Student: The target is the RNA chaperone Hfq from Spirochaetia: MSTRQHRSDQDQIIEKAKKKASRLTLYLKNGVPVRGKVMAHDSHTVYVITDKSPTLVFKHSISSVFPVRHPVPGKP

The starting antibody Fv is: VH: QVQLVQSGAEVKKPGASVKVSCKAFGYTSTRYFIHWVRQAPGQGLEWVGWIFINNGDTNYAQKFQGRVTMTRDTSISTAYMELSRLRSDDTAVYYCARQPGKYSAFDIWGQGTMVTVSS VL: DIQMTQSPSSVSASVGDRVTIACRASESIGNDLNWYQQRPGKAPQLLIYAASNLQSGVPSRFSGSGSGTDFTLTINSLQPEDFATYYCQQTDSLPFTFGGGTKLEIK

A model of the two together, with the target as the first chain:
């Protein structure tokens, strides 16, 4: 339940963010955060526009996801 | 260098469908979005939706959900917007516009396609 | 949905004038605000992105300012080619929404 439901819940959060182009923080399994607007995704990847460049993230590499409030100008 | 060229004007009856094309010239990558924006005569701009050219993922404004389909064919660098069950208030110029992904703005626009829906 | 309110809806001005156009968001959008120019019968063209960044090729007489909910576009020393309709656009969240436009006319 936890692993399968966690992946389903993760996909729902990503889809909700994509529908609004809202910001998420994606923590990768190696501990690296990726912050930005979720613009697109498919079954294996998420396309995130960050302050520096667009970033393609493989869903297998994501450990957790967090919504982000509107940041001050500059950094998300 | 990058240019978007749209298909020609269309005249349709209520209940019909229309498919507008948007061909990209001079691009070297598929990592960009094509947005569709419409403008009714004498009115402002209304966002319809986007397609991510790389993987075909889409997002539509809720008022068009169920009536609009956006597709692309990367082999000919062309994006499409199909709008079904047309009604008179769909009469507008339909623009395609590129978002390059580096920032959230539409830096290149097609010339527009007039779609007229009349009985 | 985030509503974008532009004012004024139209303005008459002369060549050489300074013109300011306001845009207000119904909720905070940070810096995610763009400005477009649309000349009669033409597609919109990007002027300013992320509130204050001038798009390549746009004359320096155009400037943008603001953050949060209140934004302005300023045109210094108006030129004949600047008579057009101007739209703001938020890109903070979907649906991306435009202001109602400001028509700049020759006096």
């Amino acid at each position: 339940m936890s692993t399968r439901q966690h992946r389903s819940d993760q996909d729902q959060i990503i889809e909700k963010a994509k529908k609004k182009a809202s910001r998420l923080t994606l923590y990768l399994k190696n501990g690296v955060p990726v912050r930005g607007k979720v613009m697109a995704h498919d079954s294996h990847t998420v396309y995130v526009i960050t302050d520096k460049s667009p970033t393609l993230v493989f869903k297998h590499s994501i450990s957790s996801v967090f919504p982000v409030r509107h940041p001050v100008p500059g950094k998300p | 260098q990058v240019q978007l060229v749209q298909s020609g004007a269309e005249v349709k009856k209520p209940g019909a469908s229309v498919k507008v094309s948007c061909k990209a010239f001079g691009y070297t990558s598929t990592r960009y979005f094509i947005h569709w924006v419409r403008q009714a005569p004498g009115q402002g701009l209304e966002w319809v939706g986007w397609i991510f050219i790389n993987n075909g993922d889409t997002n539509y404004a809720q008022k068009f959900q169920g009536r609009v389909t956006m597709t692309r064919d990367t082999s000919i660098s062309t994006a499409y917007m199909e709008l079904s069950r047309l009604r008179s208030d769909d009469t507008a110029v339909y623009y395609c516009a590129r978002q390059p992904g580096k920032y959230s703005a539409f830096d290149i626009w097609g010339q527009g396609t007039m779609v007229t829906v009349s009985s | 949905d985030i509503q974008m309110t532009q004012s004024p809806s139209s303005v008459s001005a002369s060549v050489g004038d300074r013109v300011t156009i306001a845009c207000r968001a119904s909720e905070s959008i940070g810096n995610d605000l763009n400005w477009y120019q649309q000349r009669p019968g033409k597609a919109p063209q990007l002027l300013i992105y992320a509130a204050s960044n001038l798009q390549s090729g746009v004359p320096s007489r155009f400037s943008g300012s603001g953050s949060g909910t209140d934004f302005t576009l300023t045109i210094n020393s108006l030129q004949p080619e600047d008579f057009a309709t101007y739209y703001c656009q938020q890109t903070d969240s979907l649906p991306f929404t435009f202001g109602g436009g400001t028509k700049l006319e020759i006096k």

All structures and binding effects here are computational predictions, with no experimental measurements behind them.

Numbering each chain sequentially, what does light Leu94Gly in CDR-L3 do?

Tutor: It is predicted to bind more weakly than the start. Light Leu94 rests against target Lys19, Lys20 and Ala21, with a backbone-to-backbone hydrogen bond to Lys20. With glycine, the antibody has no reliable placement. Losing the side chain and loosening the backbone may both contribute.

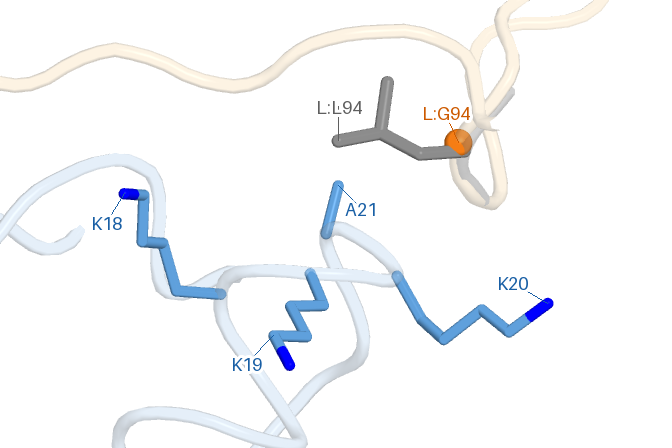
Light Leu94Gly is overlaid on the earlier pose, with the old side chain gray, the new residue orange, and target Lys18, Lys19, Lys20 and Ala21 blue. The close-ups each come from a single predicted structure, whose polar contacts are dashed; the text follows the consensus of the predictions, so the two can differ.

Student: What about heavy Gly101Asn in CDR-H3?

Tutor: That is predicted to be deleterious. The glycine only grazes target Ile49 and Pro54, and the asparagine design cannot be positioned with confidence. Such faint contacts explain little, though the loop may need glycine's small size or backbone freedom.

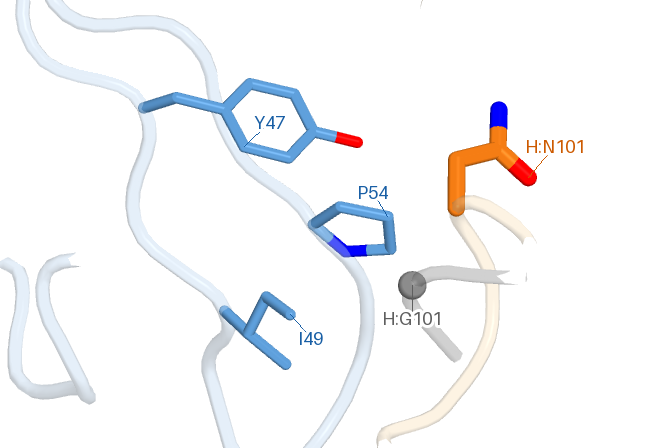
Heavy Gly101Asn is shown with target Tyr47, Ile49 and Pro54.

Student: How does heavy Asp57Asn in CDR-H2 fare?

Tutor: The design is predicted to bind more weakly. Heavy Asp57 touches target Lys18 and Ala40, forms a salt bridge with Lys18 and hydrogen-bonds to the backbone of His41. Asparagine has a similar shape but no charge, and the binding mode becomes uncertain, which suggests that the charge matters.

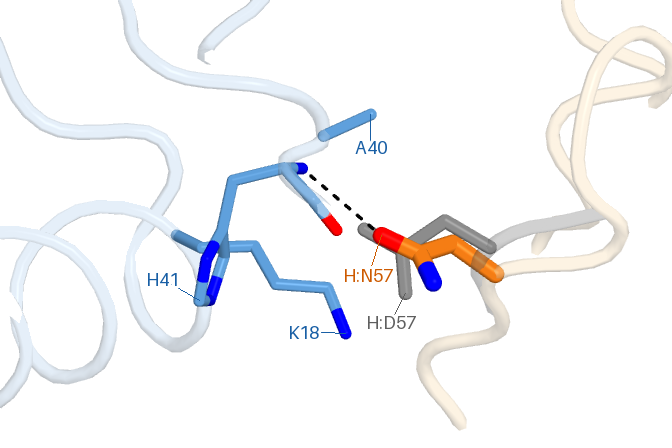
Heavy Asp57Asn appears beside target Lys18, Ala40 and His41.

Student: And light Phe96Ser in CDR-L3?

Tutor: It is predicted to be deleterious. The phenylalanine lies against target Ala21, whereas serine yields no dependable arrangement of the complex. A small polar side chain probably cannot cover the alanine's methyl group as the ring does.

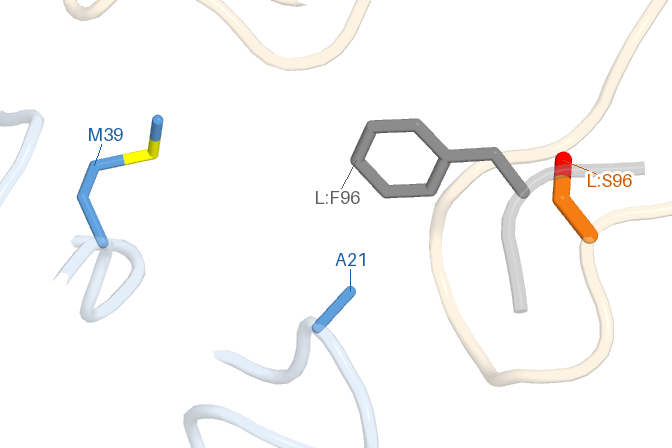
Light Phe96Ser is drawn with target Ala21 and Met39.

Student: What happens with heavy Asp57Ser?

Tutor: This design is predicted to bind more weakly, so the start remains the best design so far. Serine cannot reproduce the salt bridge to target Lys18 and may be too short to reach the target's His41 backbone. The pose is again uncertain. Both uncharged replacements point to a need for the carboxylate.

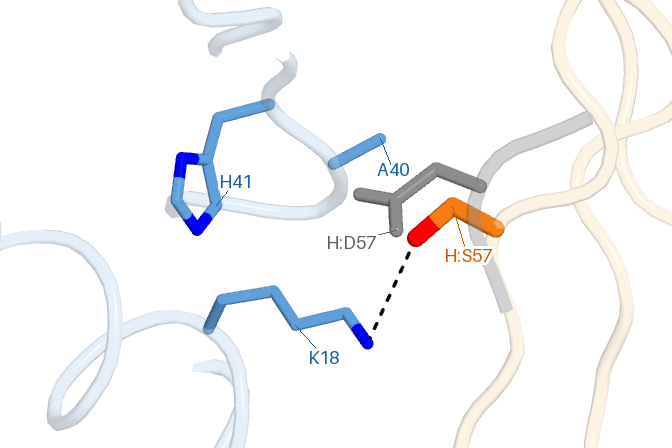
Heavy Asp57Ser is shown with target Lys18, Ala40 and His41.

Student: What does heavy Ser104Ile in CDR-H3 do?

Tutor: It is predicted to bind more tightly and becomes the best design so far. Serine hardly reaches target Lys37, while isoleucine fits against Lys37, Met39 and Ile49. Its branched hydrocarbon probably suits the nonpolar patch formed by those residues, including the lysine's carbon chain. Elsewhere, light Asp92 trades a hydrogen bond to target His70 for one from its backbone to target Lys37, and light Leu94 loses contact with target Lys19.

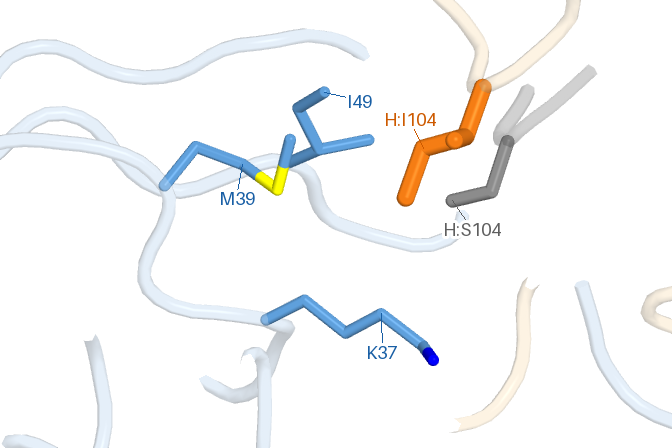
Heavy Ser104Ile appears with target Lys37, Met39 and Ile49.

Student: With heavy Ile104 carried forward, what about light Asp92Leu in CDR-L3?

Tutor: That is predicted to be neutral and is not kept. The hydrogen bond to target Lys37 comes from the backbone, so leucine can make it too. Light Asp32 loses its salt bridge to target Arg23 without an evident net cost.

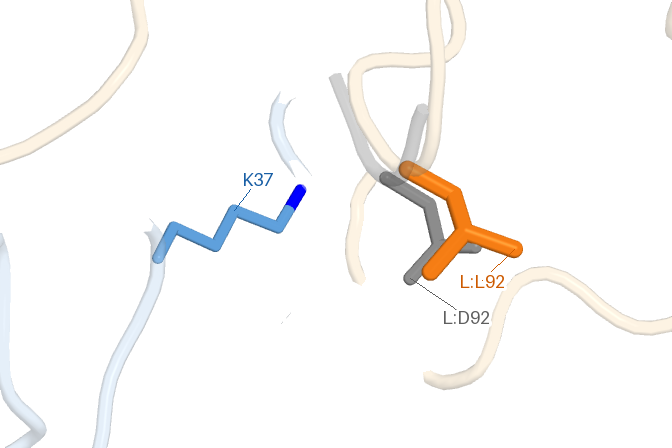
Light Asp92Leu is shown beside target Lys37.

Student: And light Asp92Pro?

Tutor: Proline is predicted to be deleterious. The backbone hydrogen bond disappears, leaving only glancing contact with target Lys20, Ala21 and Lys37. Light Phe96 also loses target Ala21, and light Asp32 loses its bridge to target Arg23. Since leucine gives up that bridge harmlessly, the likelier cause is proline's ring distorting the loop.

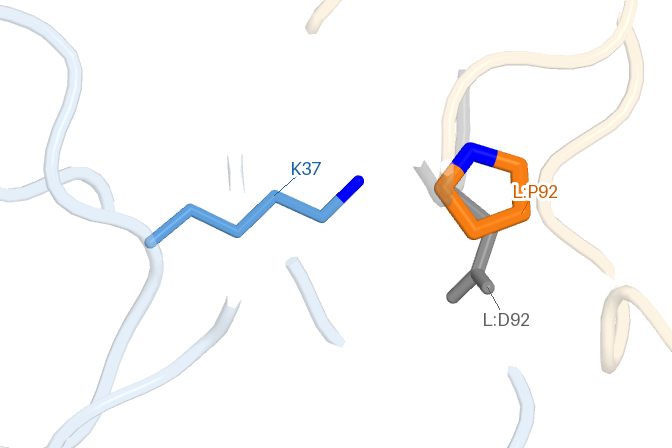
Light Asp92Pro is drawn with target Lys37.

Student: How about light Asn31Tyr in CDR-L1?

Tutor: It is predicted to bind about as tightly as the best design so far, so asparagine stays. Light Asn31 touches target Pro76, while tyrosine finds no consistent partner. That contact at the end of the target chain seems to contribute little.

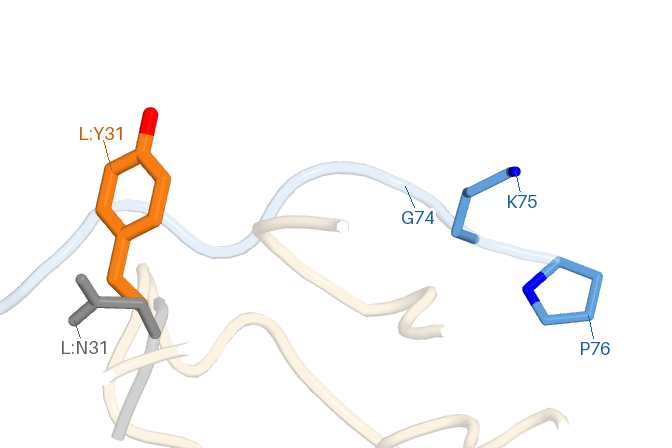
Light Asn31Tyr appears with target Gly74, Lys75 and Pro76.

Student: What comes of heavy Phe33Leu in CDR-H1?

Tutor: This substitution is predicted to be beneficial and is kept alongside heavy Ile104. Phenylalanine contacts target Met39, Ala40 and Tyr47, and leucine retains Met39 and Tyr47. Meanwhile, the backbone of heavy Arg31 gains a hydrogen bond to target Tyr47. The smaller hydrophobic side chain may let the loop settle into a better position.

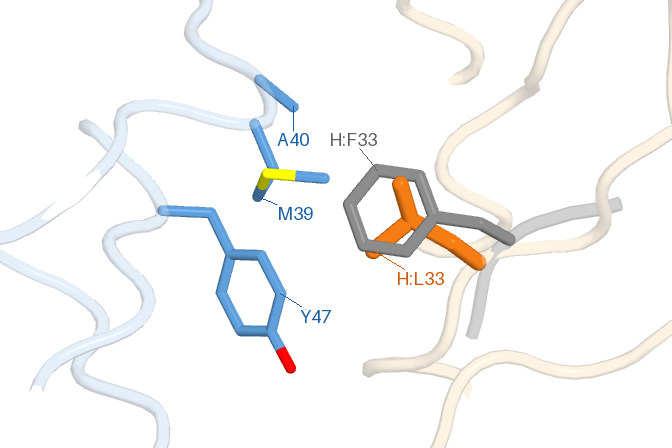
Heavy Phe33Leu is shown with target Met39, Ala40 and Tyr47.

Student: What about heavy Asn55Val in CDR-H2?

Tutor: The design is predicted to bind more weakly and is set aside. Both residues sit against target Asp42, but with valine the hydrogen bond from heavy Arg31 to target Tyr47 is lost. Valine may shift the neighbouring loops, and a nonpolar group is probably a poorer companion for a carboxylate than an amide is.

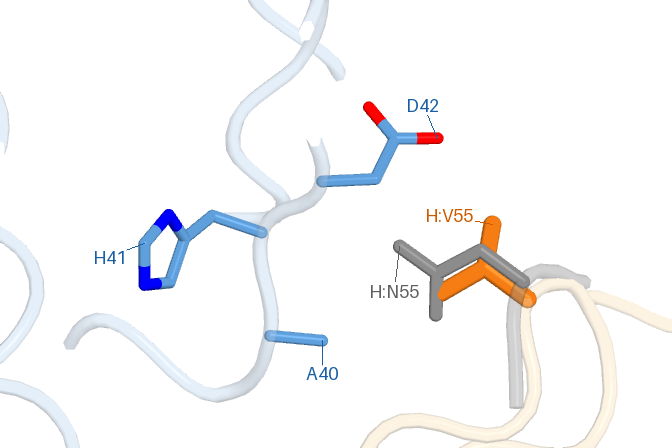
Heavy Asn55Val is drawn beside target Ala40, His41 and Asp42.

Student: How does light Leu94Ala fare?

Tutor: It is predicted to bind far more tightly, making it the best design so far. Leucine at this stage contacts target Lys20 and Ala21. Alanine stays against Lys20 and makes a backbone-to-backbone hydrogen bond with it. Heavy Trp50 now reaches target Ala21, and heavy Asn59 meets target Lys19 and hydrogen-bonds to its backbone.

Less bulk plausibly lets this stretch of the target nestle closer to the heavy chain. Glycine, although tried in the starting design, suggests a limit: some side chain may be needed to steady the loop.

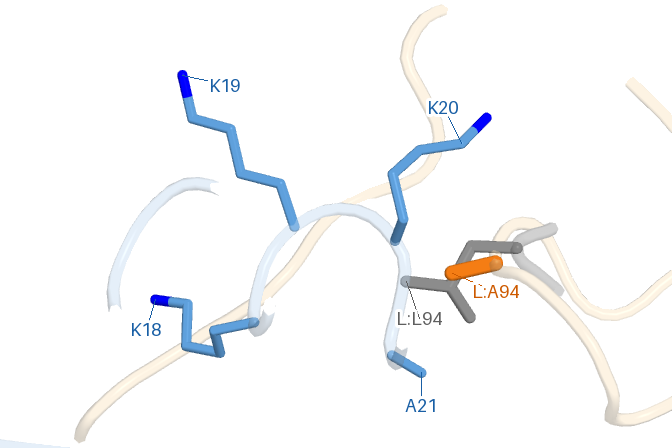
Light Leu94Ala appears with target Lys18, Lys19, Lys20 and Ala21.

Student: Keeping light Ala94, what does heavy Asn54Tyr in CDR-H2 do?

Tutor: It is predicted to be neutral and is not carried forward. Asparagine has no persistent target contact. Tyrosine reaches target Leu56, and heavy Asn55 gains a hydrogen bond to target Asp42. The contacts alone do not explain why these additions bring no benefit.

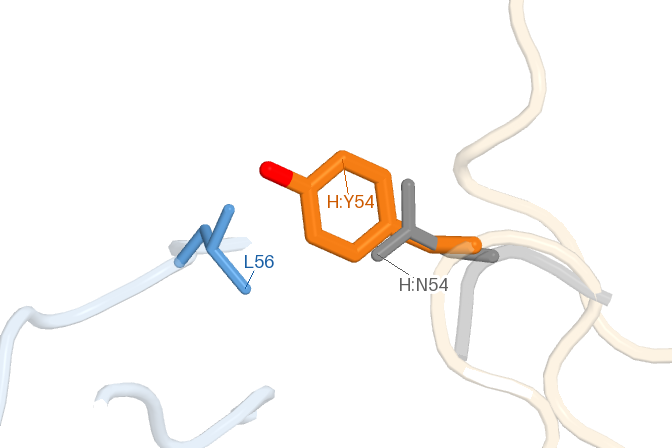
Heavy Asn54Tyr is shown with target Leu56.

Student: And heavy Phe52Val, in the same loop?

Tutor: That is predicted to be strongly deleterious. Phenylalanine lies against target Ala40 and Tyr47, and with valine no trustworthy binding mode emerges. Valine is also hydrophobic, so the ring's reach and broad face are probably what count.

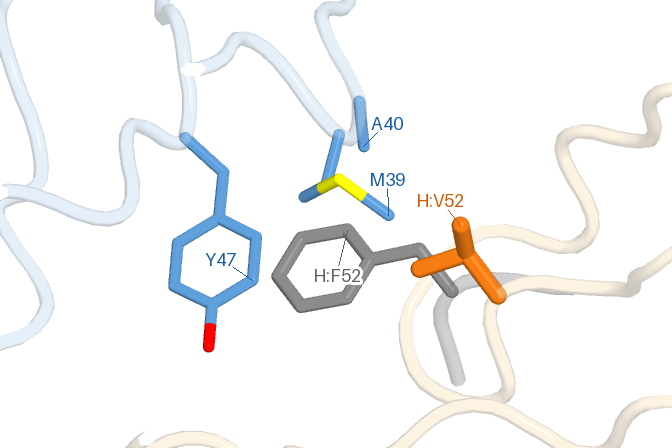
Heavy Phe52Val is drawn with target Met39, Ala40 and Tyr47.

Student: What happens with light Asp92Ser?

Tutor: Predicted binding is essentially unchanged, and aspartate stays. Serine preserves the backbone hydrogen bond to target Lys37, although heavy Ile104 loses touch with that lysine and light Asp32 loses its bridge to target Arg23. Together with leucine and proline, this suggests that the backbone matters more here than the side chain.

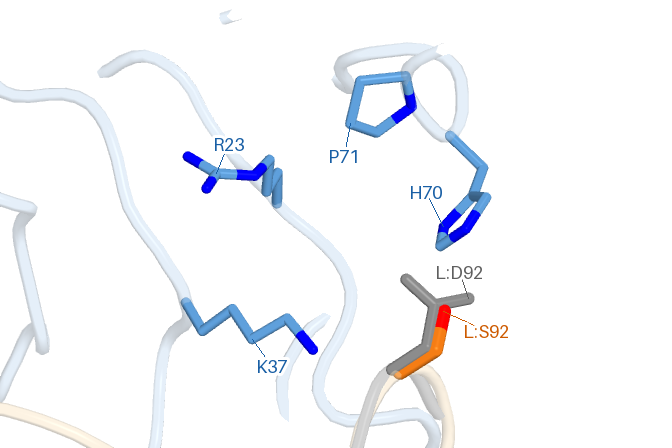
Light Asp92Ser appears with target Arg23, Lys37, His70 and Pro71.

Student: How about light Ala94Val?

Tutor: Valine is predicted to be neutral, so alanine is retained. It keeps the contact and backbone hydrogen bond with target Lys20 and adds contact with Lys19, while heavy Trp50 loses target Ala21. These changes may offset each other, and the site seems to accommodate valine more readily than the longer leucine.

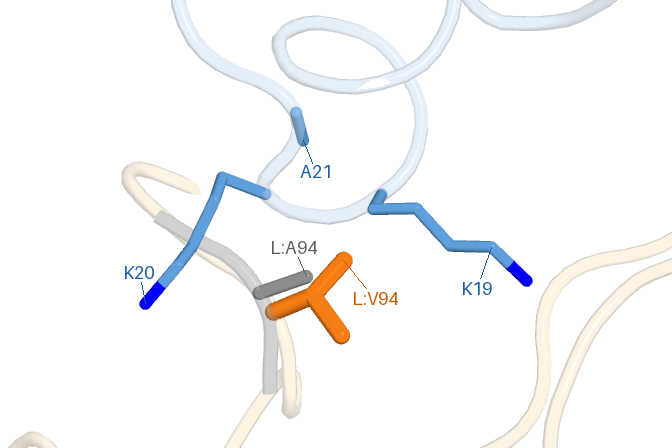
Light Ala94Val is shown beside target Lys19, Lys20 and Ala21.

Student: Which design is best overall?

Tutor: The one combining heavy Ser104Ile, heavy Phe33Leu and light Leu94Ala. It is predicted to bind far more tightly than the start, and its interface is modelled with confidence.

Its sequence is: VH: QVQLVQSGAEVKKPGASVKVSCKAFGYTSTRYLIHWVRQAPGQGLEWVGWIFINNGDTNYAQKFQGRVTMTRDTSISTAYMELSRLRSDDTAVYYCARQPGKYIAFDIWGQGTMVTVSS VL: DIQMTQSPSSVSASVGDRVTIACRASESIGNDLNWYQQRPGKAPQLLIYAASNLQSGVPSRFSGSGSGTDFTLTINSLQPEDFATYYCQQTDSAPFTFGGGTKLEIK

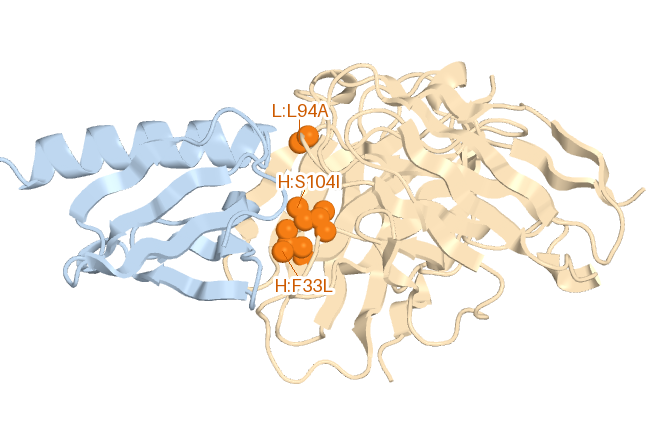
The whole final complex shows the target in pale blue and the antibody in pale orange, with side chains that differ from the start as orange spheres.

Student: What does this target want from a binder?

Tutor: The predictions favor well-sized hydrophobic side chains over the target strands bearing Lys37, Met39, Ala40 and Tyr47: isoleucine at heavy 104, leucine at heavy 33 and an aromatic ring at heavy 52. Heavy Trp50 spans target Met39 and Ala21, though no substitution tests it.

Along target Lys18 to Ala21, they favor a negative charge at heavy 57 facing Lys18, phenylalanine at light 96 against Ala21, and alanine or valine at light 94, whose backbone pairs with Lys20. Light 92 accepts aspartate, leucine or serine, each preserving its backbone bond to target Lys37.

They argue against glycine or a bulky leucine at light 94, proline at light 92, asparagine in place of heavy Gly101 and valine at heavy 55 beside target Asp42. They also disfavor neutralizing heavy Asp57 or swapping the rings of heavy Phe52 and light Phe96 for small side chains. Tyrosine at light 31 or heavy 54 brings no predicted gain.